The surface this antibody Fv covers on its target, a HIRAN domain-containing protein from Flavobacteriaceae, is made mostly of loops, with a few helix and strand residues. It presents tyrosine and histidine rings among polar and charged side chains.

Target sequence: MQRDYFLRFNIAGFSYYEGAIAFKKLQIGKKLNLKPEPKNVHDKHAVEIYFKTLKLGYIPRQDSRKIALLLKYGFDKFQARIQCINPEAHPEAQIEVILYLVEKKAV

Starting design: VH: EVQLVQSGAEVKKPGSSVKVSCKASGYTFTKYSDHWVRQAPGQGLEWIGEIILNTLKTKYNQKFKDRATLTVDKSTSTAYMELSSLRSEDTAVYYCARLEVIPGSGITIVWGQGTLVTVSS VL: DIQMTQSPSSVSASVGDRVTITCKASQSIRNFLAWYQQKPGKSPKLLIYKANNLQSGVPSRFSDSGSGTDFTLTISSLQPEDFATYFCQQYTLYPLTFGGGTKVEIK

The predicted pose of the binder on its target:
């Protein structure tokens, strides 16, 4: 596999968006989509996390700036996947995301 | 900045109920949850429960599940904690604490000043 | 329920001393730990959340180390305003639980 571990974090704000709707569909290893939110009035480096069309929350502030900046300048090698699901945990501790760096082979 | 103002001290008899209010001043922000915590005299902190303001979903410490009720009036940014079937061991300072989940990953918490509830026979 | 054990229950120290307070969880809480400061007659004040994230406005002399079950709050150079009681709190699982507190007193 041509992917390297980069970062892992829990989804911030999971209970405030569409997490409850998505919860039964979430499984370890499922892909998540990252969407920068540069017009966010609270944090210009905010990055939304989606499962398909369902908003799950945000990358935590402590990790968000560096990821947002890389995405702003065209970096496209991130692959986000669900690493852990803890149904009995507090919502801020329920979903852990692993962020990989992925590489496509040249010729 | 959000400030939380709680209702005044109360003296209650065993078997009665108390309802403590917690009102935000300033603006409201829909990504809040309210926690209620109590502190008996000379003792540590004990979590009672949480209510998520935009969904109104609640979680209770099992110790209080049948006696505690958390509610919110969104239009006034006021949270309420009602505790029924009061006992002398319920004498404590009751705090509300409003957790703000800032879009983009921030978390802040603001505490009310506390409400002394005294239960005496 | 996750039990949080703090030690020591009190410590006497002088201004300028390095003070350490430990907090042990009865099972892994990963990094979902907060530290609070409480002065007599006042409500708790958040110092640190998610183990190593310093709350805005909290002096840099406050820090946390550890993960899993063992955590340490350090005050690198004690100041007069730091005499207070300190609590750890886990927020991995419901019910949320606090340590018993550590009172920091002037020597």

Every structure and every verdict on binding here comes from computation, and none from experiment. Residues are numbered sequentially along each chain, not by an antibody scheme. Binder residues carry VH or VL, and all others belong to the target.

What happens when the first step changes VH serine 105 to glycine and VL asparagine 31 to aspartate? The serine, in CDR-H3, rests against the target's Arg61, while the asparagine has no steady partner.

The pair is predicted to strengthen binding and becomes the running best. The glycine grazes Ala12, Tyr58, Ile59 and Arg61, and the aspartate grazes Gln62. Glycine may help the loop settle, though either mutation could be responsible.

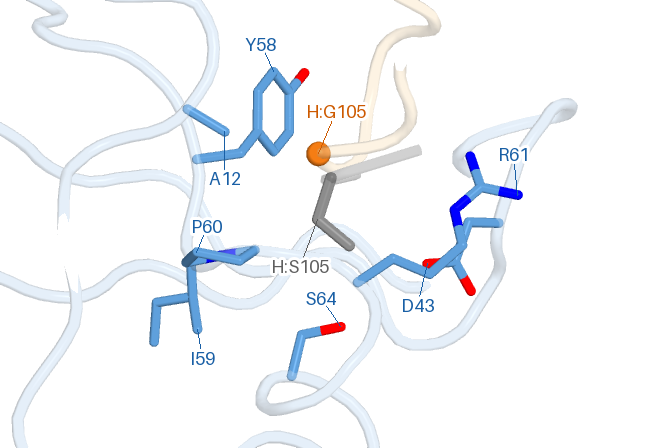
VH serine 105 to glycine near Tyr58 and Arg61, with the old side chain gray, the new residue orange and the target's residues blue. Here and below, any dashes link polar atoms that lie close in one sampled model; the text goes by what most predictions agree on, which may be fewer bonds.

How does the design take VH glycine 104 to aspartate, VL arginine 30 to leucine and VL tyrosine 94 to histidine? The glycine skims Asp43 and its neighbors, the arginine hydrogen-bonds to Asn10 and forms a salt bridge with Glu96, and the tyrosine lies against His90 and Pro91.

The predicted loss is large. No reliable pose emerges, but removing a salt bridge and placing an acid near Asp43 are plausible causes.

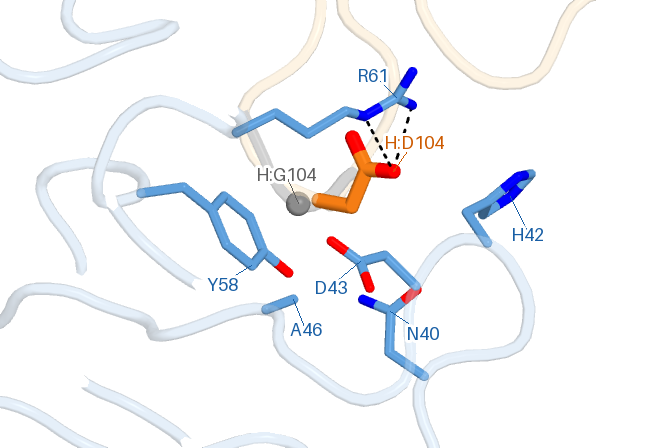
VH glycine 104 to aspartate, beside Asn40, Asp43 and Arg61.

What if CDR-L3 sheds side chains, through VL tyrosine 91 to glycine and VL threonine 92 to glycine? The tyrosine brushes His90, and the threonine shares a backbone-to-backbone hydrogen bond with it.

Predicted binding is about unchanged, so the running best stays. Both contacts survive, presumably because neither depends much on a side chain.

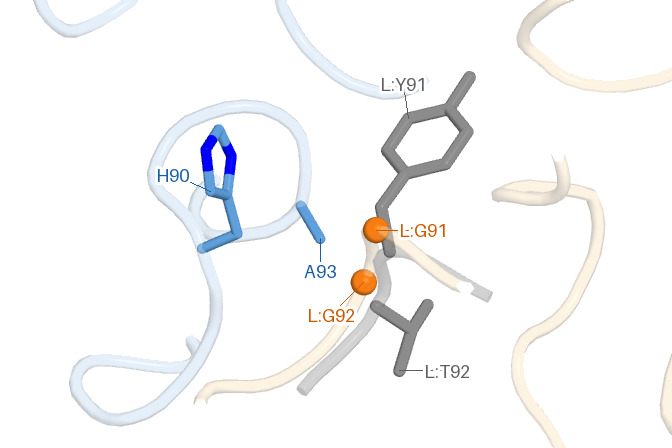
VL tyrosine 91 and VL threonine 92 to glycine, with His90 and Ala93.

What comes of VH glycine 105 to isoleucine with VL asparagine 53 to tyrosine? The glycine lightly touches the patch around Arg61, and the asparagine hydrogen-bonds to Gln62.

This variant is predicted to bind more weakly. The isoleucine meets His42 and Arg61 and bonds to the latter through the backbone, but the tyrosine only leans on Gln62, and VL Arg30 loses its bonds to Asn10 and Glu96. The added packing apparently cannot repay those polar losses.

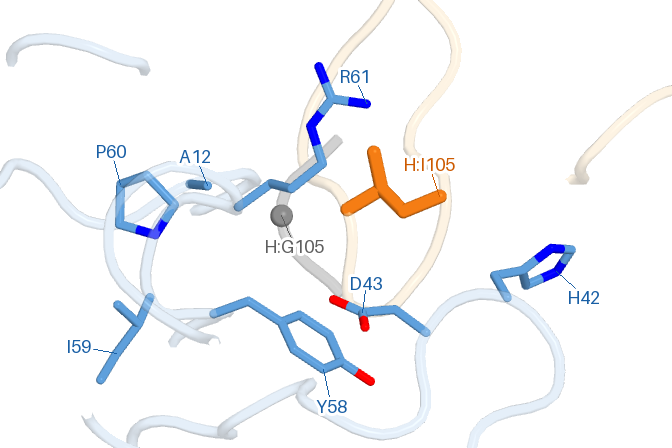
VH glycine 105 to isoleucine, among His42, Tyr58 and Arg61.

Where do VH histidine 35 to threonine, VH asparagine 54 to methionine and VL asparagine 52 to leucine lead? Of these, VH Asn54 alone reaches the target, faintly, at Ser15 and Tyr16.

The result is roughly level by the score and is not kept. The methionine settles against Tyr16 without evident benefit, and the other two still lack steady contacts.

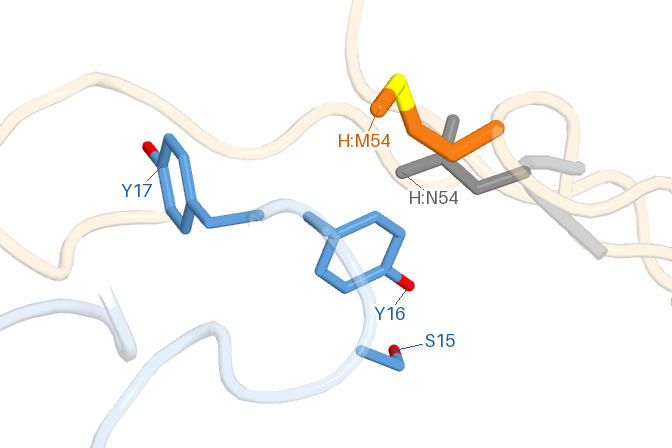
VH asparagine 54 to methionine, beside Ser15, Tyr16 and Tyr17.

What would you expect from VH proline 103 to aspartate, VL arginine 30 to asparagine and VL tyrosine 94 to lysine? The proline sits against His42 and Tyr58, the arginine holds Asn10 and Glu96, and the tyrosine covers His90 and Pro91.

The design is predicted to bind far worse and cannot be placed with confidence. Disturbing three separate contact patches at once probably leaves too little to orient it.

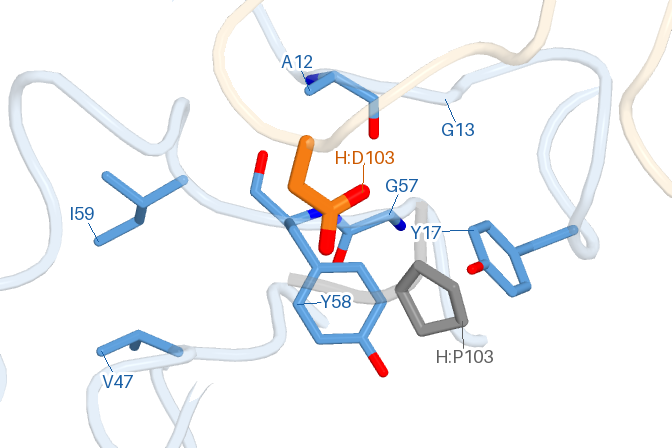
VH proline 103 to aspartate, laid onto the earlier design's pose near Tyr17 and Tyr58.

How about VH proline 103 to glycine, VL phenylalanine 32 to tyrosine and VL tyrosine 94 to phenylalanine? The proline touches His42 and Tyr58, VL Phe32 lies across Asn10, Glu92 and Ala93, and VL Tyr94 meets His90 and Pro91.

A large predicted loss follows, with no dependable pose. Glycine may loosen a loop that proline stiffens, although adding or removing a ring hydroxyl could also matter.

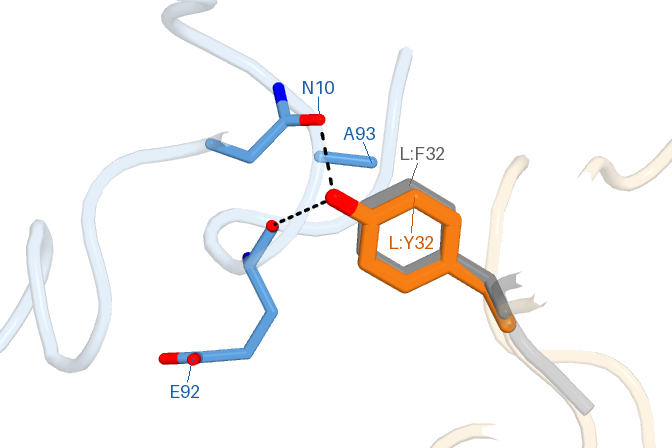
VL phenylalanine 32 to tyrosine, with Asn10, Glu92 and Ala93.

What follows from VH proline 103 to glutamate and VL leucine 96 to serine? The proline contacts His42 and Tyr58, while the leucine just reaches His90.

The step is predicted to weaken binding. The glutamate hydrogen-bonds to Tyr17 and Tyr58 and forms a salt bridge with Lys55, but it leaves His42 and approaches the like charge of Glu37. The serine has no steady contact. Repulsion and lost packing may outweigh the new bonds.

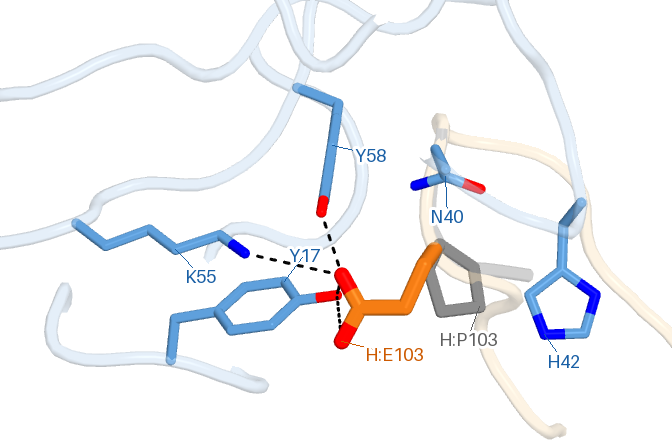
VH proline 103 to glutamate, among Tyr17, His42, Lys55 and Tyr58.

How do VH tyrosine 32 to serine and VL arginine 30 to lysine fare? The tyrosine grazes Tyr16, and the arginine engages Asn10 and Glu96.

They bring a predicted gain and form the new running best. The serine still grazes Tyr16, and the lysine keeps both the hydrogen bond and the salt bridge. Such similar contacts leave the gain unexplained.

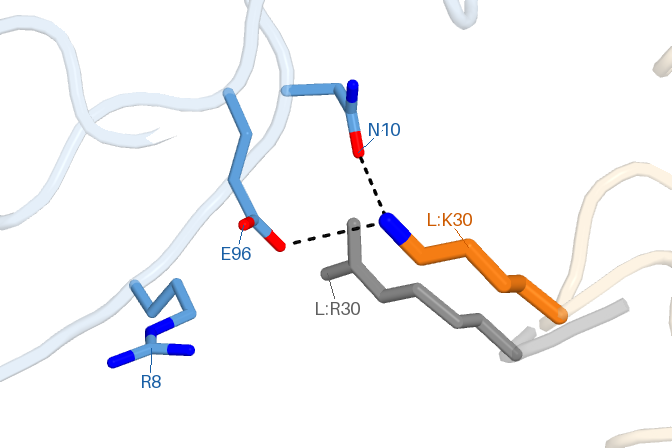
VL arginine 30 to lysine, near Arg8, Asn10 and Glu96.

What is the effect of VH serine 32 to isoleucine, VH proline 103 to leucine and VL phenylalanine 32 to methionine? The serine brushes Tyr16, the proline touches His42 and now makes a backbone hydrogen bond to Asn40, and the phenylalanine spans Asn10, Glu92 and Ala93.

The variant is far inferior by the score, and its pose is uncertain. Flexible hydrophobic side chains may be poor substitutes for the two rings.

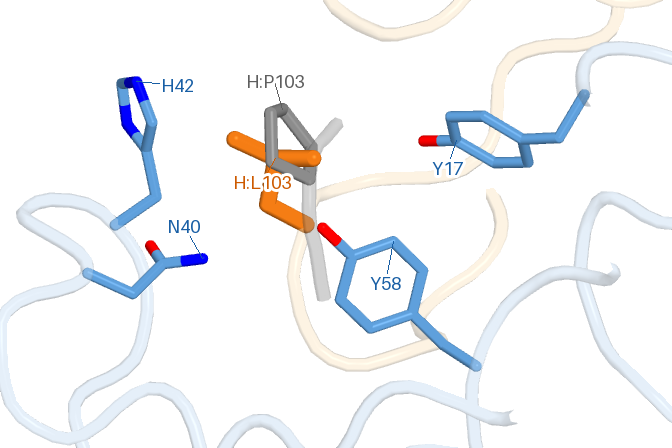
VH proline 103 to leucine, beside Asn40, His42 and Tyr58.

What if the step is VH serine 32 to tyrosine, VL lysine 30 to arginine and VL tyrosine 91 to phenylalanine? The serine skims Tyr16, the lysine holds Asn10 and Glu96, and VL Tyr91 now leans on Glu92.

Predicted binding hardly moves, and the running best stands. VH Tyr32 nestles against Gly13, Ser15, Tyr16 and Glu92, hydrogen-bonding to Glu92 and the Ser15 backbone, while the arginine keeps the lysine's bonds. However, the phenylalanine makes only glancing contacts and VH Pro103 loses its Asn40 bond, so the effects may cancel.

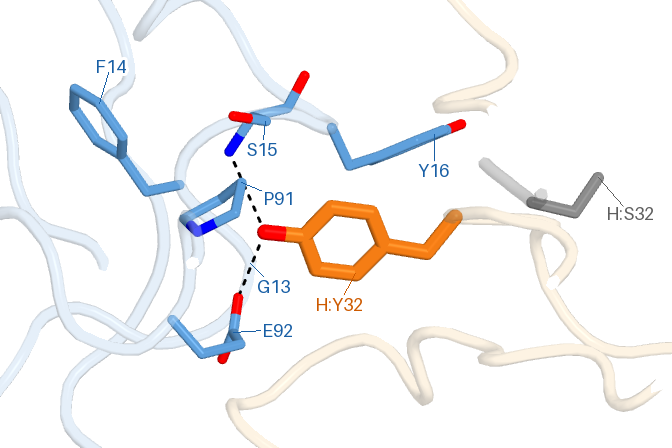
VH serine 32 to tyrosine, among Gly13, Ser15, Tyr16 and Glu92.

How does the design respond to VH phenylalanine 29 to serine, VH lysine 31 to serine and VL alanine 51 to glycine? The phenylalanine touches His42, the lysine lies along Tyr16 and Tyr17, and the alanine has no steady partner.

It is predicted to bind worse. VH Ser31 touches Tyr16 and bonds to its backbone, but neither other new residue engages the target. VH Ile52 also loses its packing with Tyr16, and VL Asn53 its bond to Gln62. The smaller side chains probably cover too little surface.

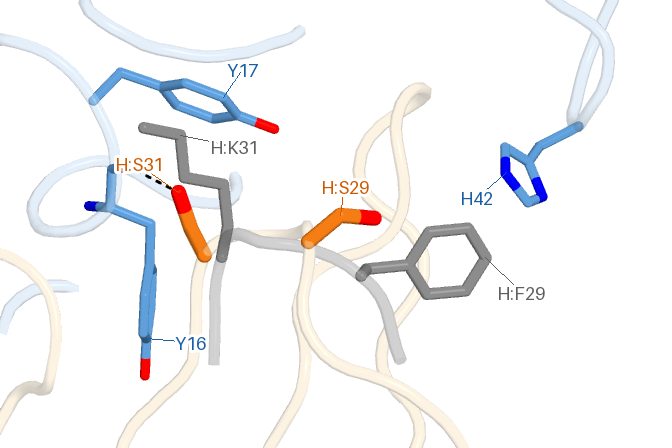
VH phenylalanine 29 and VH lysine 31 to serine, with Tyr16, Tyr17 and His42.

What do VH proline 103 to serine and VL tyrosine 91 to aspartate do? The proline engages Asn40 and His42, and the tyrosine rests on Glu92.

They are predicted to weaken binding greatly, leaving no trustworthy pose. A looser CDR-H3 and an acid facing Glu92 are both possible reasons.

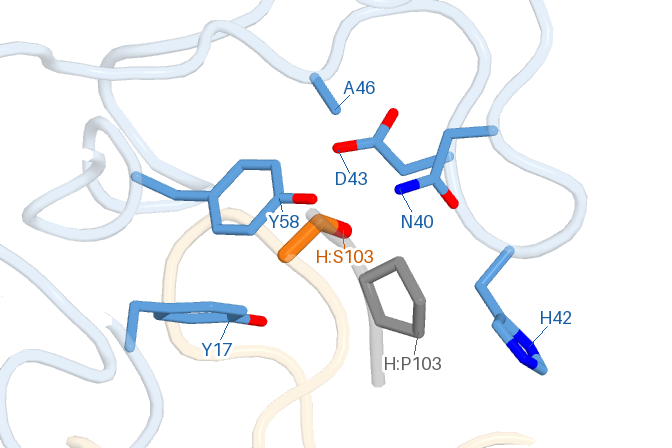
VH proline 103 to serine, near Asn40, His42 and Tyr58.

What about VH phenylalanine 29 to histidine, VH lysine 31 to aspartate and VH glycine 105 to methionine? The phenylalanine meets His42, the lysine meets Tyr16 and Tyr17, and the glycine skims Ala12, Tyr58 and Arg61.

This design is predicted to bind far more weakly. Its placement is unreliable, so charge reversal in CDR-H1 and crowding in CDR-H3 remain guesses.

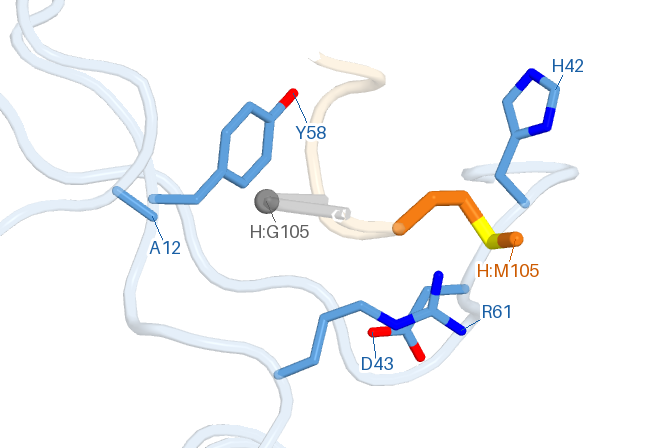
VH glycine 105 to methionine, laid onto the earlier design's pose near His42, Tyr58 and Arg61.

Where would you rank VH serine 33 to tryptophan, VH asparagine 54 to glutamine and VL tyrosine 91 to lysine? The serine hydrogen-bonds to Tyr16, the asparagine bonds to that residue's backbone, and VL Tyr91 contacts Glu92.

By the score, the result is far inferior to the running best. The tryptophan presses on Tyr16 and His90, but both hydrogen bonds vanish and the other new residues make only faint contact. VL Lys30 loses its Asn10 bond and VL Tyr94 its packing with Pro91, suggesting that the interface shifts.

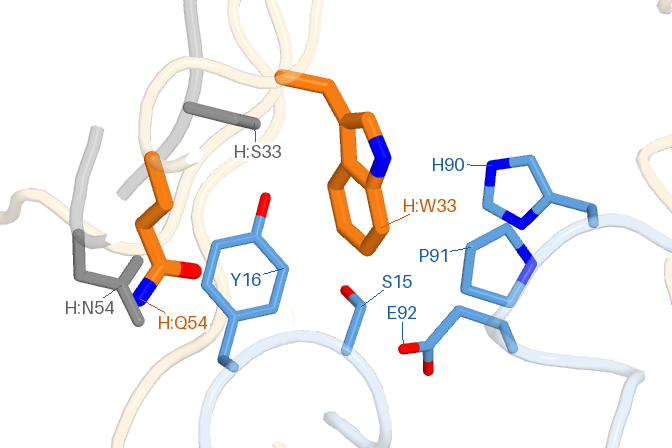
VH serine 33 to tryptophan and VH asparagine 54 to glutamine, with Ser15, Tyr16 and His90.

What results from VH lysine 31 to arginine, VH serine 32 to tyrosine and VL tyrosine 91 to leucine? The lysine lies along Tyr16 and Tyr17, the serine brushes Tyr16, and VL Tyr91 touches Glu92.

The variant is predicted to bind more tightly and becomes the running best. The arginine and leucine only graze the target, while VH Tyr32 fits against Gly13, Ser15, Tyr16 and Glu92, bonding to Glu92 and the Ser15 backbone. VH Glu50 gains a hydrogen bond to His90, VH Gly105 a backbone bond to Arg61, and VL Tyr94 contact with Ala89, though VH Ser33 and VH Ile52 let go of Tyr16. Since the same tyrosine appears in an earlier neutral step, the gain likely depends on the combination.

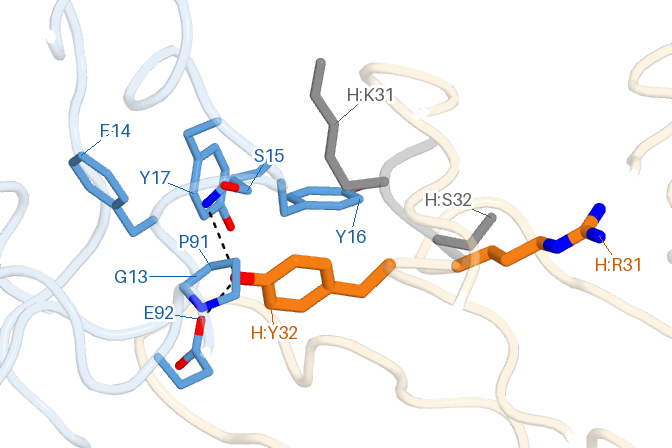
VH serine 32 to tyrosine and VH lysine 31 to arginine, near Ser15, Tyr16, Tyr17 and Glu92.

How do VH tyrosine 32 to phenylalanine and VH isoleucine 52 to threonine compare? The tyrosine bridges Ser15 and Glu92, and the isoleucine now sits against Ser15 and Pro91.

They produce a large predicted loss. Both new residues merely brush Tyr16. VH Arg31 picks up Tyr16 and Tyr17, but the bonds from VH Asn54 to Tyr16 and VH Gly105 to Arg61 disappear. The tyrosine's hydroxyl, the isoleucine's bulk or both may hold this arrangement together.

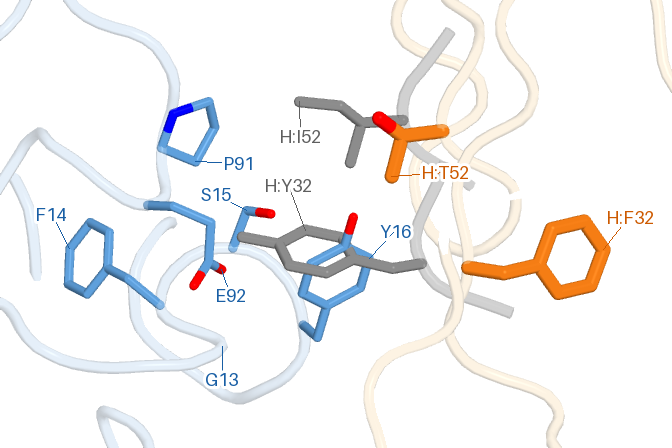
VH tyrosine 32 to phenylalanine and VH isoleucine 52 to threonine, with Ser15, Tyr16, Pro91 and Glu92.

What happens with VH glycine 104 to leucine, VH glycine 105 to asparagine and VL phenylalanine 32 to glutamate? The first glycine skims the patch around Asp43, the second bonds to the Arg61 backbone, and the phenylalanine covers Asn10, Glu92 and Ala93.

The design is predicted to bind much worse. The asparagine keeps the backbone bond, adds a hydrogen bond to Asp43 and meets Tyr58 and Arg61, but the leucine finds no steady partner. The glutamate bonds to Asn10 without replacing the ring's packing, and Glu92 may repel it.

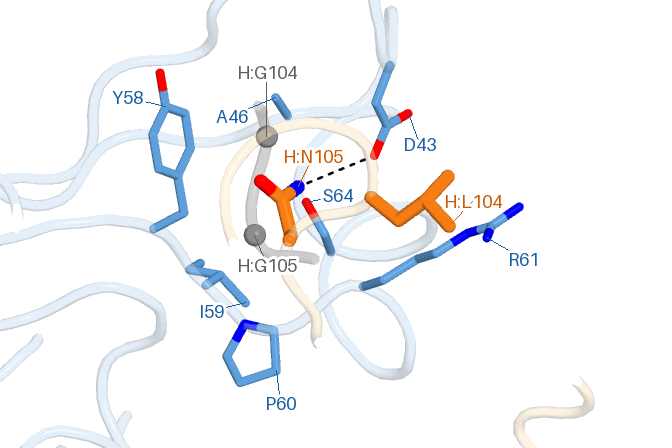
VH glycine 104 to leucine and VH glycine 105 to asparagine, near Asp43, Tyr58 and Arg61.

The best design overall carries VH lysine 31 to arginine, VH serine 105 to glycine, VL arginine 30 to lysine, VL asparagine 31 to aspartate and VL tyrosine 91 to leucine. It is predicted to bind far better than the start, with a confidently modelled interface.

Its sequence: VH: EVQLVQSGAEVKKPGSSVKVSCKASGYTFTRYSDHWVRQAPGQGLEWIGEIILNTLKTKYNQKFKDRATLTVDKSTSTAYMELSSLRSEDTAVYYCARLEVIPGGGITIVWGQGTLVTVSS VL: DIQMTQSPSSVSASVGDRVTITCKASQSIKDFLAWYQQKPGKSPKLLIYKANNLQSGVPSRFSDSGSGTDFTLTISSLQPEDFATYFCQQLTLYPLTFGGGTKVEIK

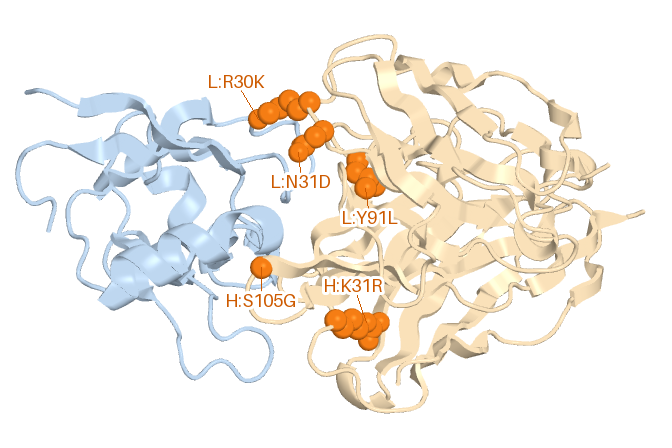
The whole final complex, with the target pale blue, the binder pale orange and side chains that differ from the start as orange spheres.

What, then, does this target want? Around Ser15, Tyr16, Pro91 and Glu92, the predictions favor a ring that can also hydrogen-bond, VH Tyr32, supported by hydrophobic VH Ile52 and VH Val101 and polar VH Asn54. In CDR-H3 they favor VH Pro103 against His42, followed by two glycines that bring the backbone close to Arg61.

Elsewhere they favor a positive side chain at VL 30 for Asn10 and Glu96, phenylalanine at VL 32, a hydrogen-bonding amide at VL 53 for Gln62, and tyrosine at VL 94 over Ala89, His90 and Pro91. His90 also takes hydrogen bonds from VH Glu50 and the backbone of VL 92.

Because the mutations come in groups, blame for any single one is tentative. Still, the predictions argue against replacing VH Pro103, enlarging VH Gly104 or VH Gly105, putting a bulky ring at VH 33, removing the positive charge at VH 31 or VL 30, charging VL 91, and trading close ring packing for extra polar bonds.